# Nanobody replacements against an Erysipelotrichaceae thioesterase family protein

Target sequence: MELYSVIYRTVEAENLAMVMKSGDLPVLATPQMIAWMEEASCKIAQTKEGYNTVGISMNVSHDAPSPLHARIRIVSHLLEVQGKIYTFEVSAYCGDTCIGKGVHKRAAVNRERFMAKLN

Starting nanobody, numbered sequentially along the chain: QVQLVESGGGLVQAGGSLTLSCVASGRTSDIFAMGWFRQAPGKEREFVAAILWRNGTTNYADSVKGRFTISRDDAKNTVYLQMNSLKPEETAVYYCAAVAFDSSSDYDDLLKYWGQGTQVTVSS

Predicted structure:
């Protein structure tokens, strides 16, 4: 069964490395690409009632730069749910070019118990 | 422990339409996703379409995009496959499939379930 999500995002000024302070050039910031990969993963990270997923790792490469106004296609495939651990294959594209890819993991947590630990 | 029962298969002329149904029973509150696979004679079983149960996100094989539509009725625990503009090469046994959380565990393990299949025959 193919379980995946696709989202589209356009590189805007606030997404540039120079603006996000993740670099000095006016290109898509690596952490912004990563944030979109996480967002795409969340769309298919279904849980039992009372639970949410939280991100626990992101191991990706940013293989090509993207300029202001580039349209980015982000894809997340749910590879596995084993215990509490959700494993996603994430990728991003500008046109035909894969600009980044890797593996993202999320853990299912009980919402009330998880938030209670922060007090 | 989810049981799946397909219906709606049959003979249809090329270019025609057919709707498949699959009813899930048992521990249906744990369903993560449901979908359809097909197996033509002499070929491997291939993915057709899937729907995530809670948020309704749909996924399709490239060969059926724009012609097939998967949908669900939560109240009836039923998934539908609307097949339009059918081609002779889409003659196959169509299997309902489900992925559900393991109800015997506190963890979110996913288990796979299969229906018995329903024959779809598309004549030229």
């Amino acid at each position: 069964m193919e379980l995946y999500s696709v989202i589209y995002r356009t590189v805007e000024a606030e997404n540039l490395a120079m603006v996000m302070k993740s670099g000095d050039l006016p290109v898509l910031a690596t952490p912004q690409m990563i944030a979109w990969m996480e967002e795409a993963s969340c769309k298919i990270a279904q849980t039992k009632e009372g639970y949410n997923t939280v991100g626990i790792s992101m191991n990706v490469s940013h293989d090509a730069p993207s300029p202001l106004h580039a349209r980015i296609r982000i894809v997340s495939h749910l590879l596995e749910v084993q215990g509490k651990i959700y494993t996603f294959e994430v990728s991003a594209y500008c046109g035909d070019t894969c600009i980044g890819k890797g593996v993202h993991k999320r853990a299912a947590v009980n919402r009330e118990r998880f938030m209670a630990k922060l007090n | 422990q989810v049981q799946l029962v397909e219906s709606g298969g049959g003979l249809v002329q090329a270019g025609g339409s057919l709707t498949l149904s699959c009813v899930a029973s048992g521990r249906t509150s744990d369903i993560f996703a449901m979908g359809w696979f097909r197996q033509a004679p002499g070929k491997e079983r291939e993915f057709v379409a899937a729907i995530l149960w809670r948020n309704g996100t749909t996924n399709y094989a490239d060969s059926v995009k724009g012609r097939f539509t998967i949908s669900r009725d939560d109240a009836k625990n039923t998934v539908y496959l609307q097949m339009n503009s059918l081609k002779p090469e889409e003659t196959a046994v169509y299997y309902c499939a489900a992925v559900a959380f393991d109800s015997s565990s506190d963890y979110d393990d996913l288990l796979k379930y299969w229906g018995q299949g329903t024959q779809v025959t598309v004549s030229s």

All structures and binding outcomes here are computed, not measured.

## 1. G35→N

If you try G35→N in the binder's CDR1, what would you anticipate? A large decline in predicted binding. Glycine only grazes the target's M1, and with asparagine the complex cannot be modelled reliably. A side chain here may crowd the space that M1 occupies.

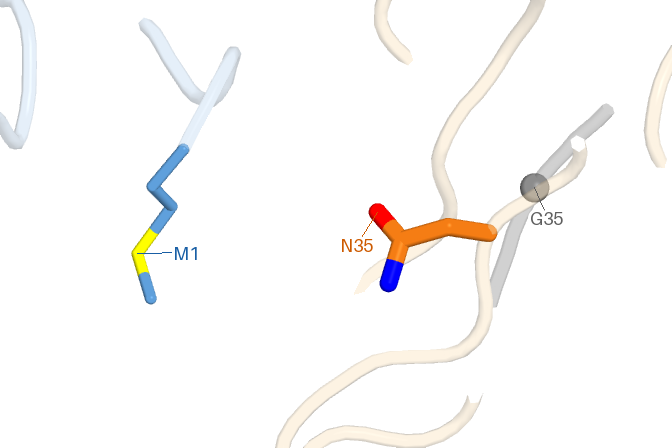
G35→N beside target M1, with the old side chain in gray, the new one in orange and target residues in blue. Each close-up shows one of several predicted models, with close polar atoms joined by dashes; the discussion ignores those that don't recur across predictions.

## 2. F101→I

Is F101→I in CDR3 bad news? Yes, predicted binding suffers badly. The starting phenylalanine lies against the target's T47 and K48, while the mutant finds no dependable binding position. Isoleucine is also hydrophobic, but its branched shape is probably a poor substitute for a flat ring.

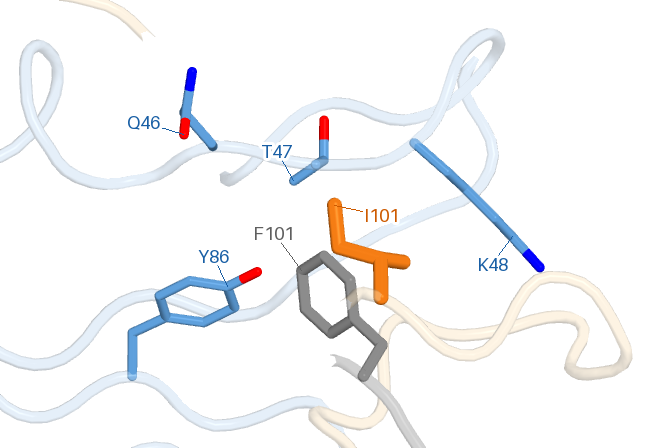
F101→I with target Q46, T47, K48 and Y86.

## 3. G35→T

Will G35→T let the binder engage the target more strongly? No, it is predicted to bind far less strongly. Glycine's light touch on target M1 gives way to an uncertain placement of the whole binder. Even a compact side chain seems to be too much here.

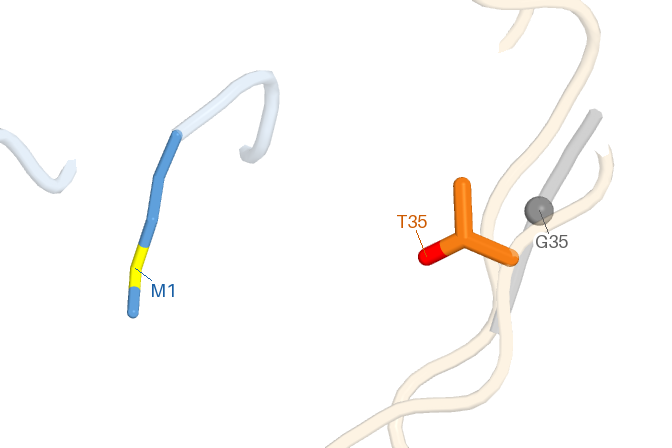
G35→T beside target M1.

## 4. L110→S

What would you expect from L110→S in CDR3? A steep fall in predicted binding. Leucine rests against the target's V81, a natural pairing of two nonpolar side chains, and the serine mutant yields no trustworthy complex. Serine is likely too short and polar to cover the valine.

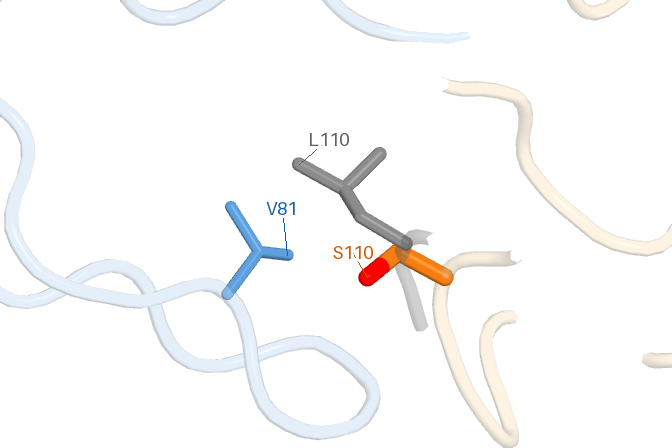
L110→S beside target V81.

## 5. F32→I

Does F32→I in CDR1 spell trouble? Yes, predicted binding drops sharply. Phenylalanine contacts the target's L3, Q46 and L78, and its backbone hydrogen-bonds to Q46. With isoleucine, no reliable arrangement emerges, which suggests that spanning this patch takes a broader side chain.

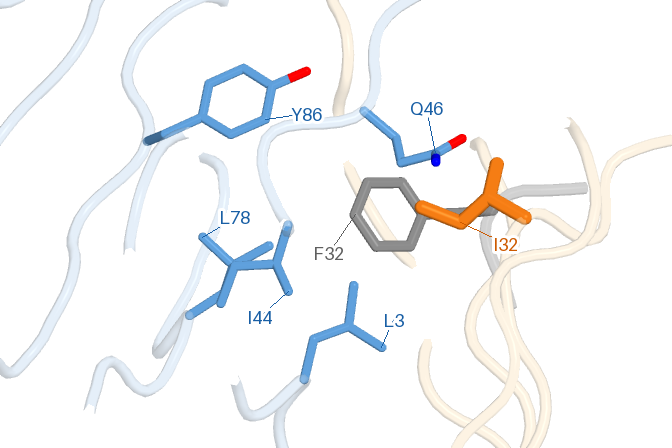
F32→I with target L3, I44, Q46, L78 and Y86.

## 6. N55→V

Will N55→V in CDR2 tighten the binder's hold? Yes, it is predicted to bind more strongly. Valine gives up asparagine's hydrogen bond to the backbone of target K43, keeps the backbone bond to target Q46, and now leans on Q46 as well.

Elsewhere, binder A33 meets target L3 and binder Y107 settles against target K48 and Y51, although binder D108 loses its backbone bond with target G83. Removing the asparagine may allow a better overall fit. This mutant becomes the best design so far, and V55 is carried forward.

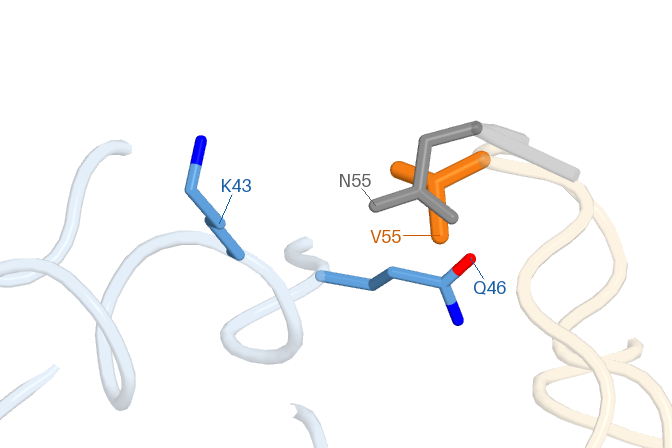
N55→V with target K43 and Q46.

## 7. D106→T

What would you anticipate from D106→T in CDR3? A decline in predicted binding relative to the V55 design. Aspartate only brushes the target's K48 and Y51, and threonine makes no lasting contact. Next door, binder Y107 loses its packing with those two residues and a hydrogen bond to target Y86. Aspartate may help position the loop, perhaps aided by its attraction to the lysine.

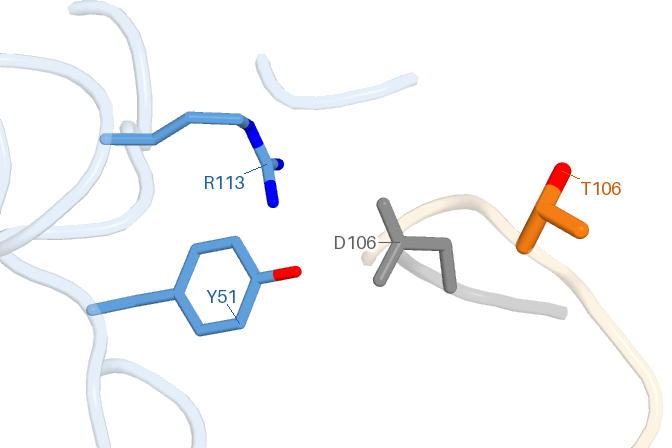
D106→T with target Y51 and R113.

## 8. G35→W

Is G35→W bad news for binding? Yes, the prediction is far worse. Tryptophan reaches the target's L3, and binder S105 gains a backbone hydrogen bond to target K48. However, binder F37, F47 and A50 all lose contact with target M1, which glycine only skimmed. The bulky ring appears to displace the methionine, fitting the idea that this position must leave room.

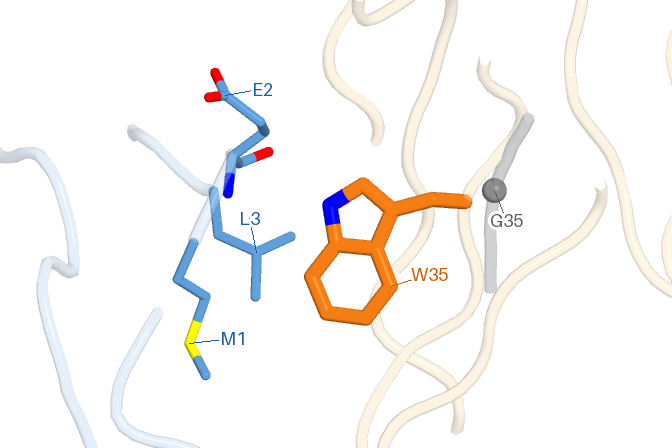
G35→W with target M1, E2 and L3.

## 9. D106→F

Will D106→F make the binder engage more strongly? No, far less strongly, according to the prediction. Phenylalanine finds no stable partner on the target. Binder Y107 again comes away from target K48 and Y51, and binder A33 leaves target L3. A new hydrogen bond from binder N59 to the backbone of target E2 and new packing of binder D108 against target K48 evidently do not compensate.

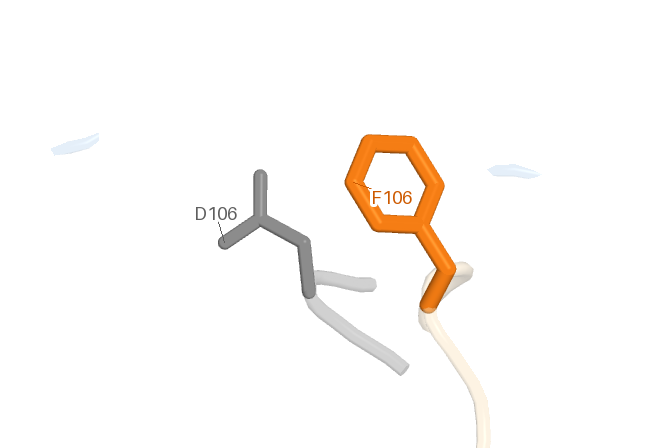
D106→F, with the old binder overlaid on the new pose and no target residue close enough to draw.

## 10. D106→Y

If you try D106→Y, what would you expect? A decline in predicted binding, though a smaller one than with phenylalanine. Tyrosine also fails to hold on to the target, and the same contacts are gained and lost, so they do not explain the difference. Every replacement tried here unsettles binder Y107, suggesting that D106 supports its neighbor.

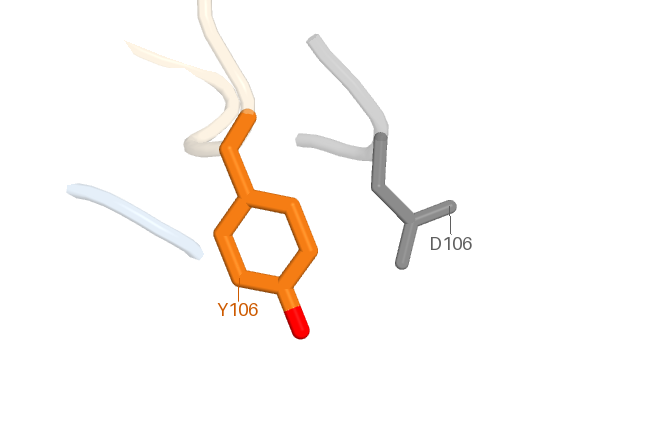
D106→Y, with the old binder overlaid on the new pose and no target residue near enough to show.

## 11. D108→F

Is D108→F in CDR3 bad news? No, good news: predicted binding rises. In the best design so far, aspartate forms a salt bridge with the target's K48. Phenylalanine instead nestles among target T47, K48, Y51, K84, Y86 and A108, and the backbone-to-backbone bond with target G83 returns. Tyrosine rings and the hydrocarbon stems of lysines make good surroundings for an aromatic group, and filling this site plausibly outweighs an exposed charge pair.

Binder N59 also gains a hydrogen bond to the backbone of target E2, and the backbones of binder S105 and Y107 bond to target K48. Binder A33 and L52 lose touch with target L3, and Y107 no longer presses against K48. The best design so far now carries V55 and F108.

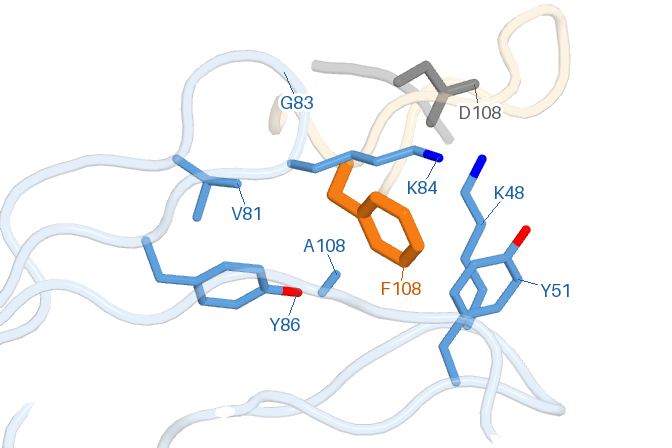
D108→F with target K48, Y51, V81, G83, K84, Y86 and A108.

## 12. K112→E

Will K112→E in CDR3 strengthen the interaction? No, the mutant is predicted to bind about as strongly. Neither lysine nor glutamate stays in contact with the target, which probably explains why reversing the charge matters so little. The binder keeps K112.

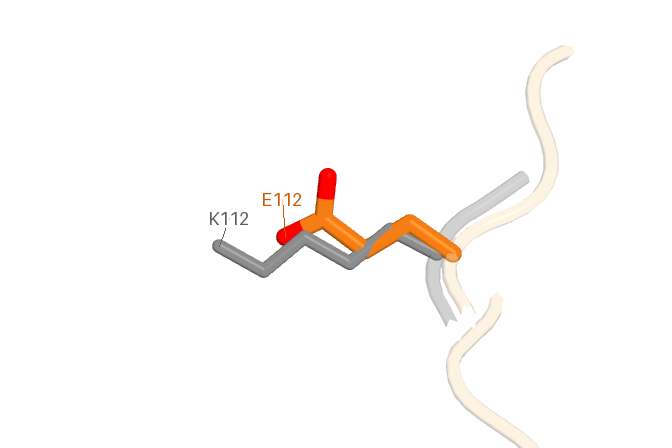
K112→E, with no target residue close enough to draw.

## 13. V55→S

What would you anticipate from V55→S? Essentially no change in predicted binding. Serine loses valine's side-chain contact with target Q46 but preserves the backbone hydrogen bond to it. Valine's earlier benefit may therefore owe more to replacing asparagine than to hydrophobic packing. V55 stays.

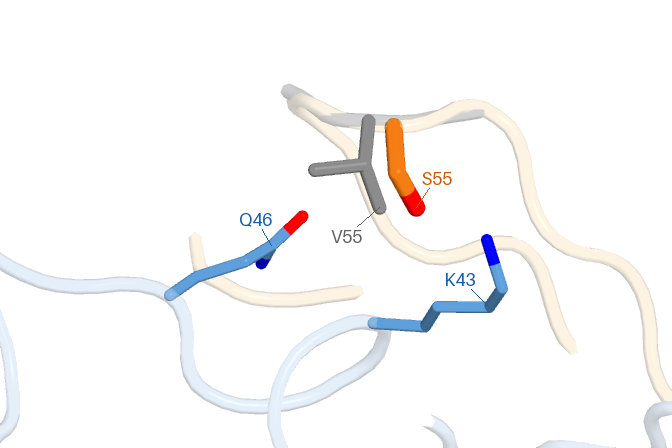
V55→S with target K43 and Q46.

## 14. F101→Y

Does F101→Y hurt? Yes, predicted binding suffers. Tyrosine keeps the contacts with target T47 and K48 and adds a hydrogen bond to the backbone of target Q46, while binder L52 regains target L3. However, binder D102 loses its backbone bond to target K48. Accommodating the hydroxyl may shift the loop, so an extra hydrogen bond need not be a net gain.

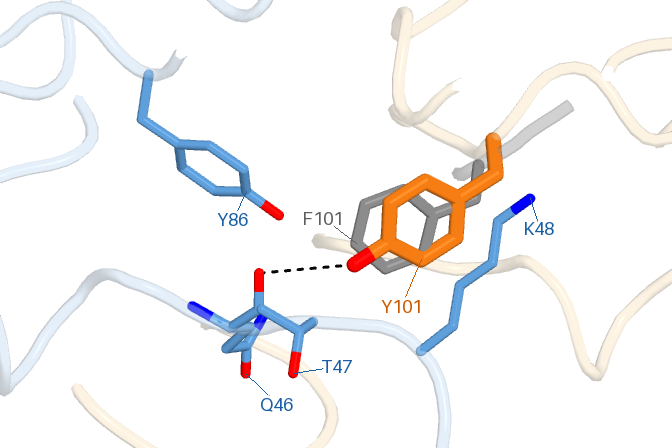
F101→Y with target Q46, T47, K48 and Y86.

## 15. F101→I

With V55 and F108 in place, will F101→I let the binder engage more strongly? No, predicted binding is again far weaker. This time isoleucine is modelled against target T47 and K48, just as phenylalanine is, and binder V99 picks up target M1. These contacts do not account for the drop, though the snug fit of a plain aromatic ring may be what is missing.

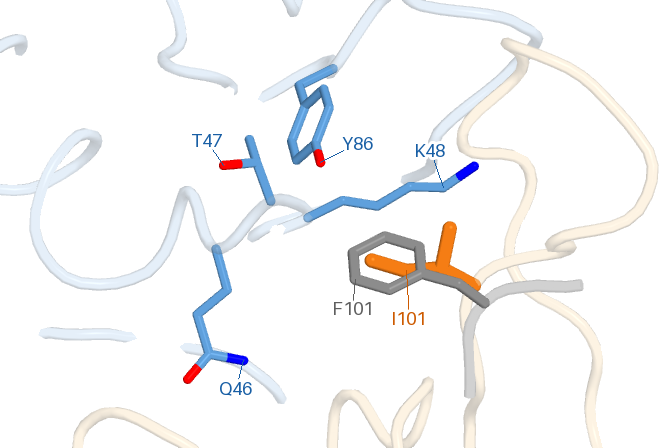
F101→I in the V55 + F108 binder, with target Q46, T47, K48 and Y86.

## 16. F32→T

If you try F32→T, what outcome would you expect? A large decline in predicted binding. Threonine retains the backbone bond to target Q46 but none of the ring's packing with target L3, Q46 and L78. Binder V55 also lets go of Q46, and binder F47 loses target M1, although binder V99 gains it. As with isoleucine, a smaller side chain seems unable to anchor this patch.

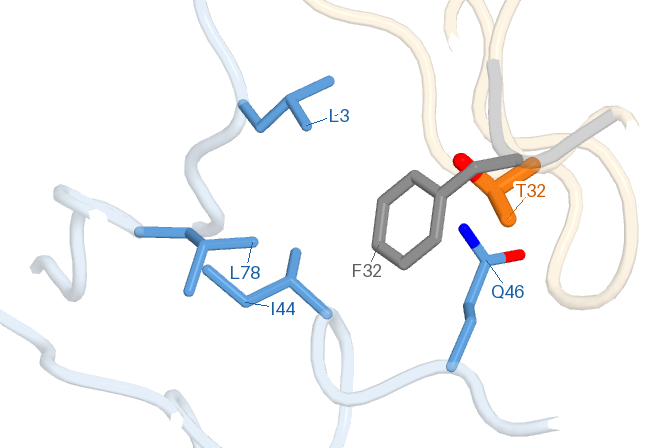
F32→T with target L3, I44, Q46 and L78.

## What this target wants from a binder

The best design overall carries N55→V + D108→F. It is predicted to bind better than the starting nanobody, with moderate confidence in the modelled interface.

Final sequence: QVQLVESGGGLVQAGGSLTLSCVASGRTSDIFAMGWFRQAPGKEREFVAAILWRVGTTNYADSVKGRFTISRDDAKNTVYLQMNSLKPEETAVYYCAAVAFDSSSDYFDLLKYWGQGTQVTVSS

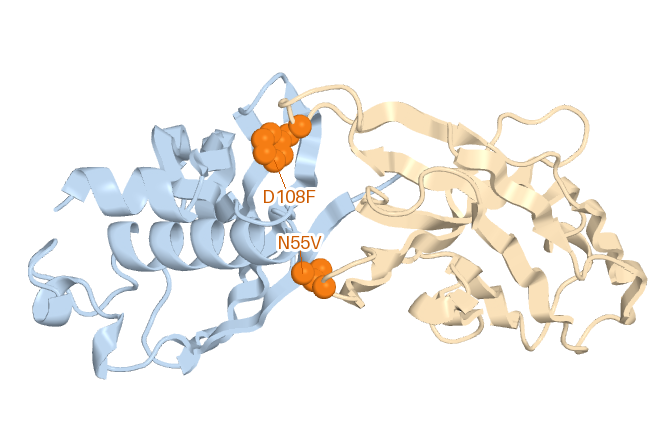
The whole final complex, with the target in pale blue, the binder in pale orange and the side chains from N55→V + D108→F as orange spheres.

The predictions favor phenylalanine at three binder positions: F32 across target L3, Q46 and L78, F101 against target T47 and K48, and F108 in the site lined by target K48, Y51 and Y86. They also favor a nonpolar L110 over target V81. Hydrogen bonds involving the backbone surround these anchors, tying CDR2 to target Q46 and CDR3 to target K48 and G83.

Other binder positions seem to work indirectly. The predictions favor glycine at 35, leaving room for target M1 among binder F37, F47 and A50, and aspartate at 106, which appears to support the CDR3 loop. Valine and serine do about equally well at 55, as do lysine and glutamate at 112.

The changes they disfavor are adding a side chain at 35, shrinking F32 or L110, swapping F101 for isoleucine or tyrosine, and trading D106 for threonine or an aromatic ring.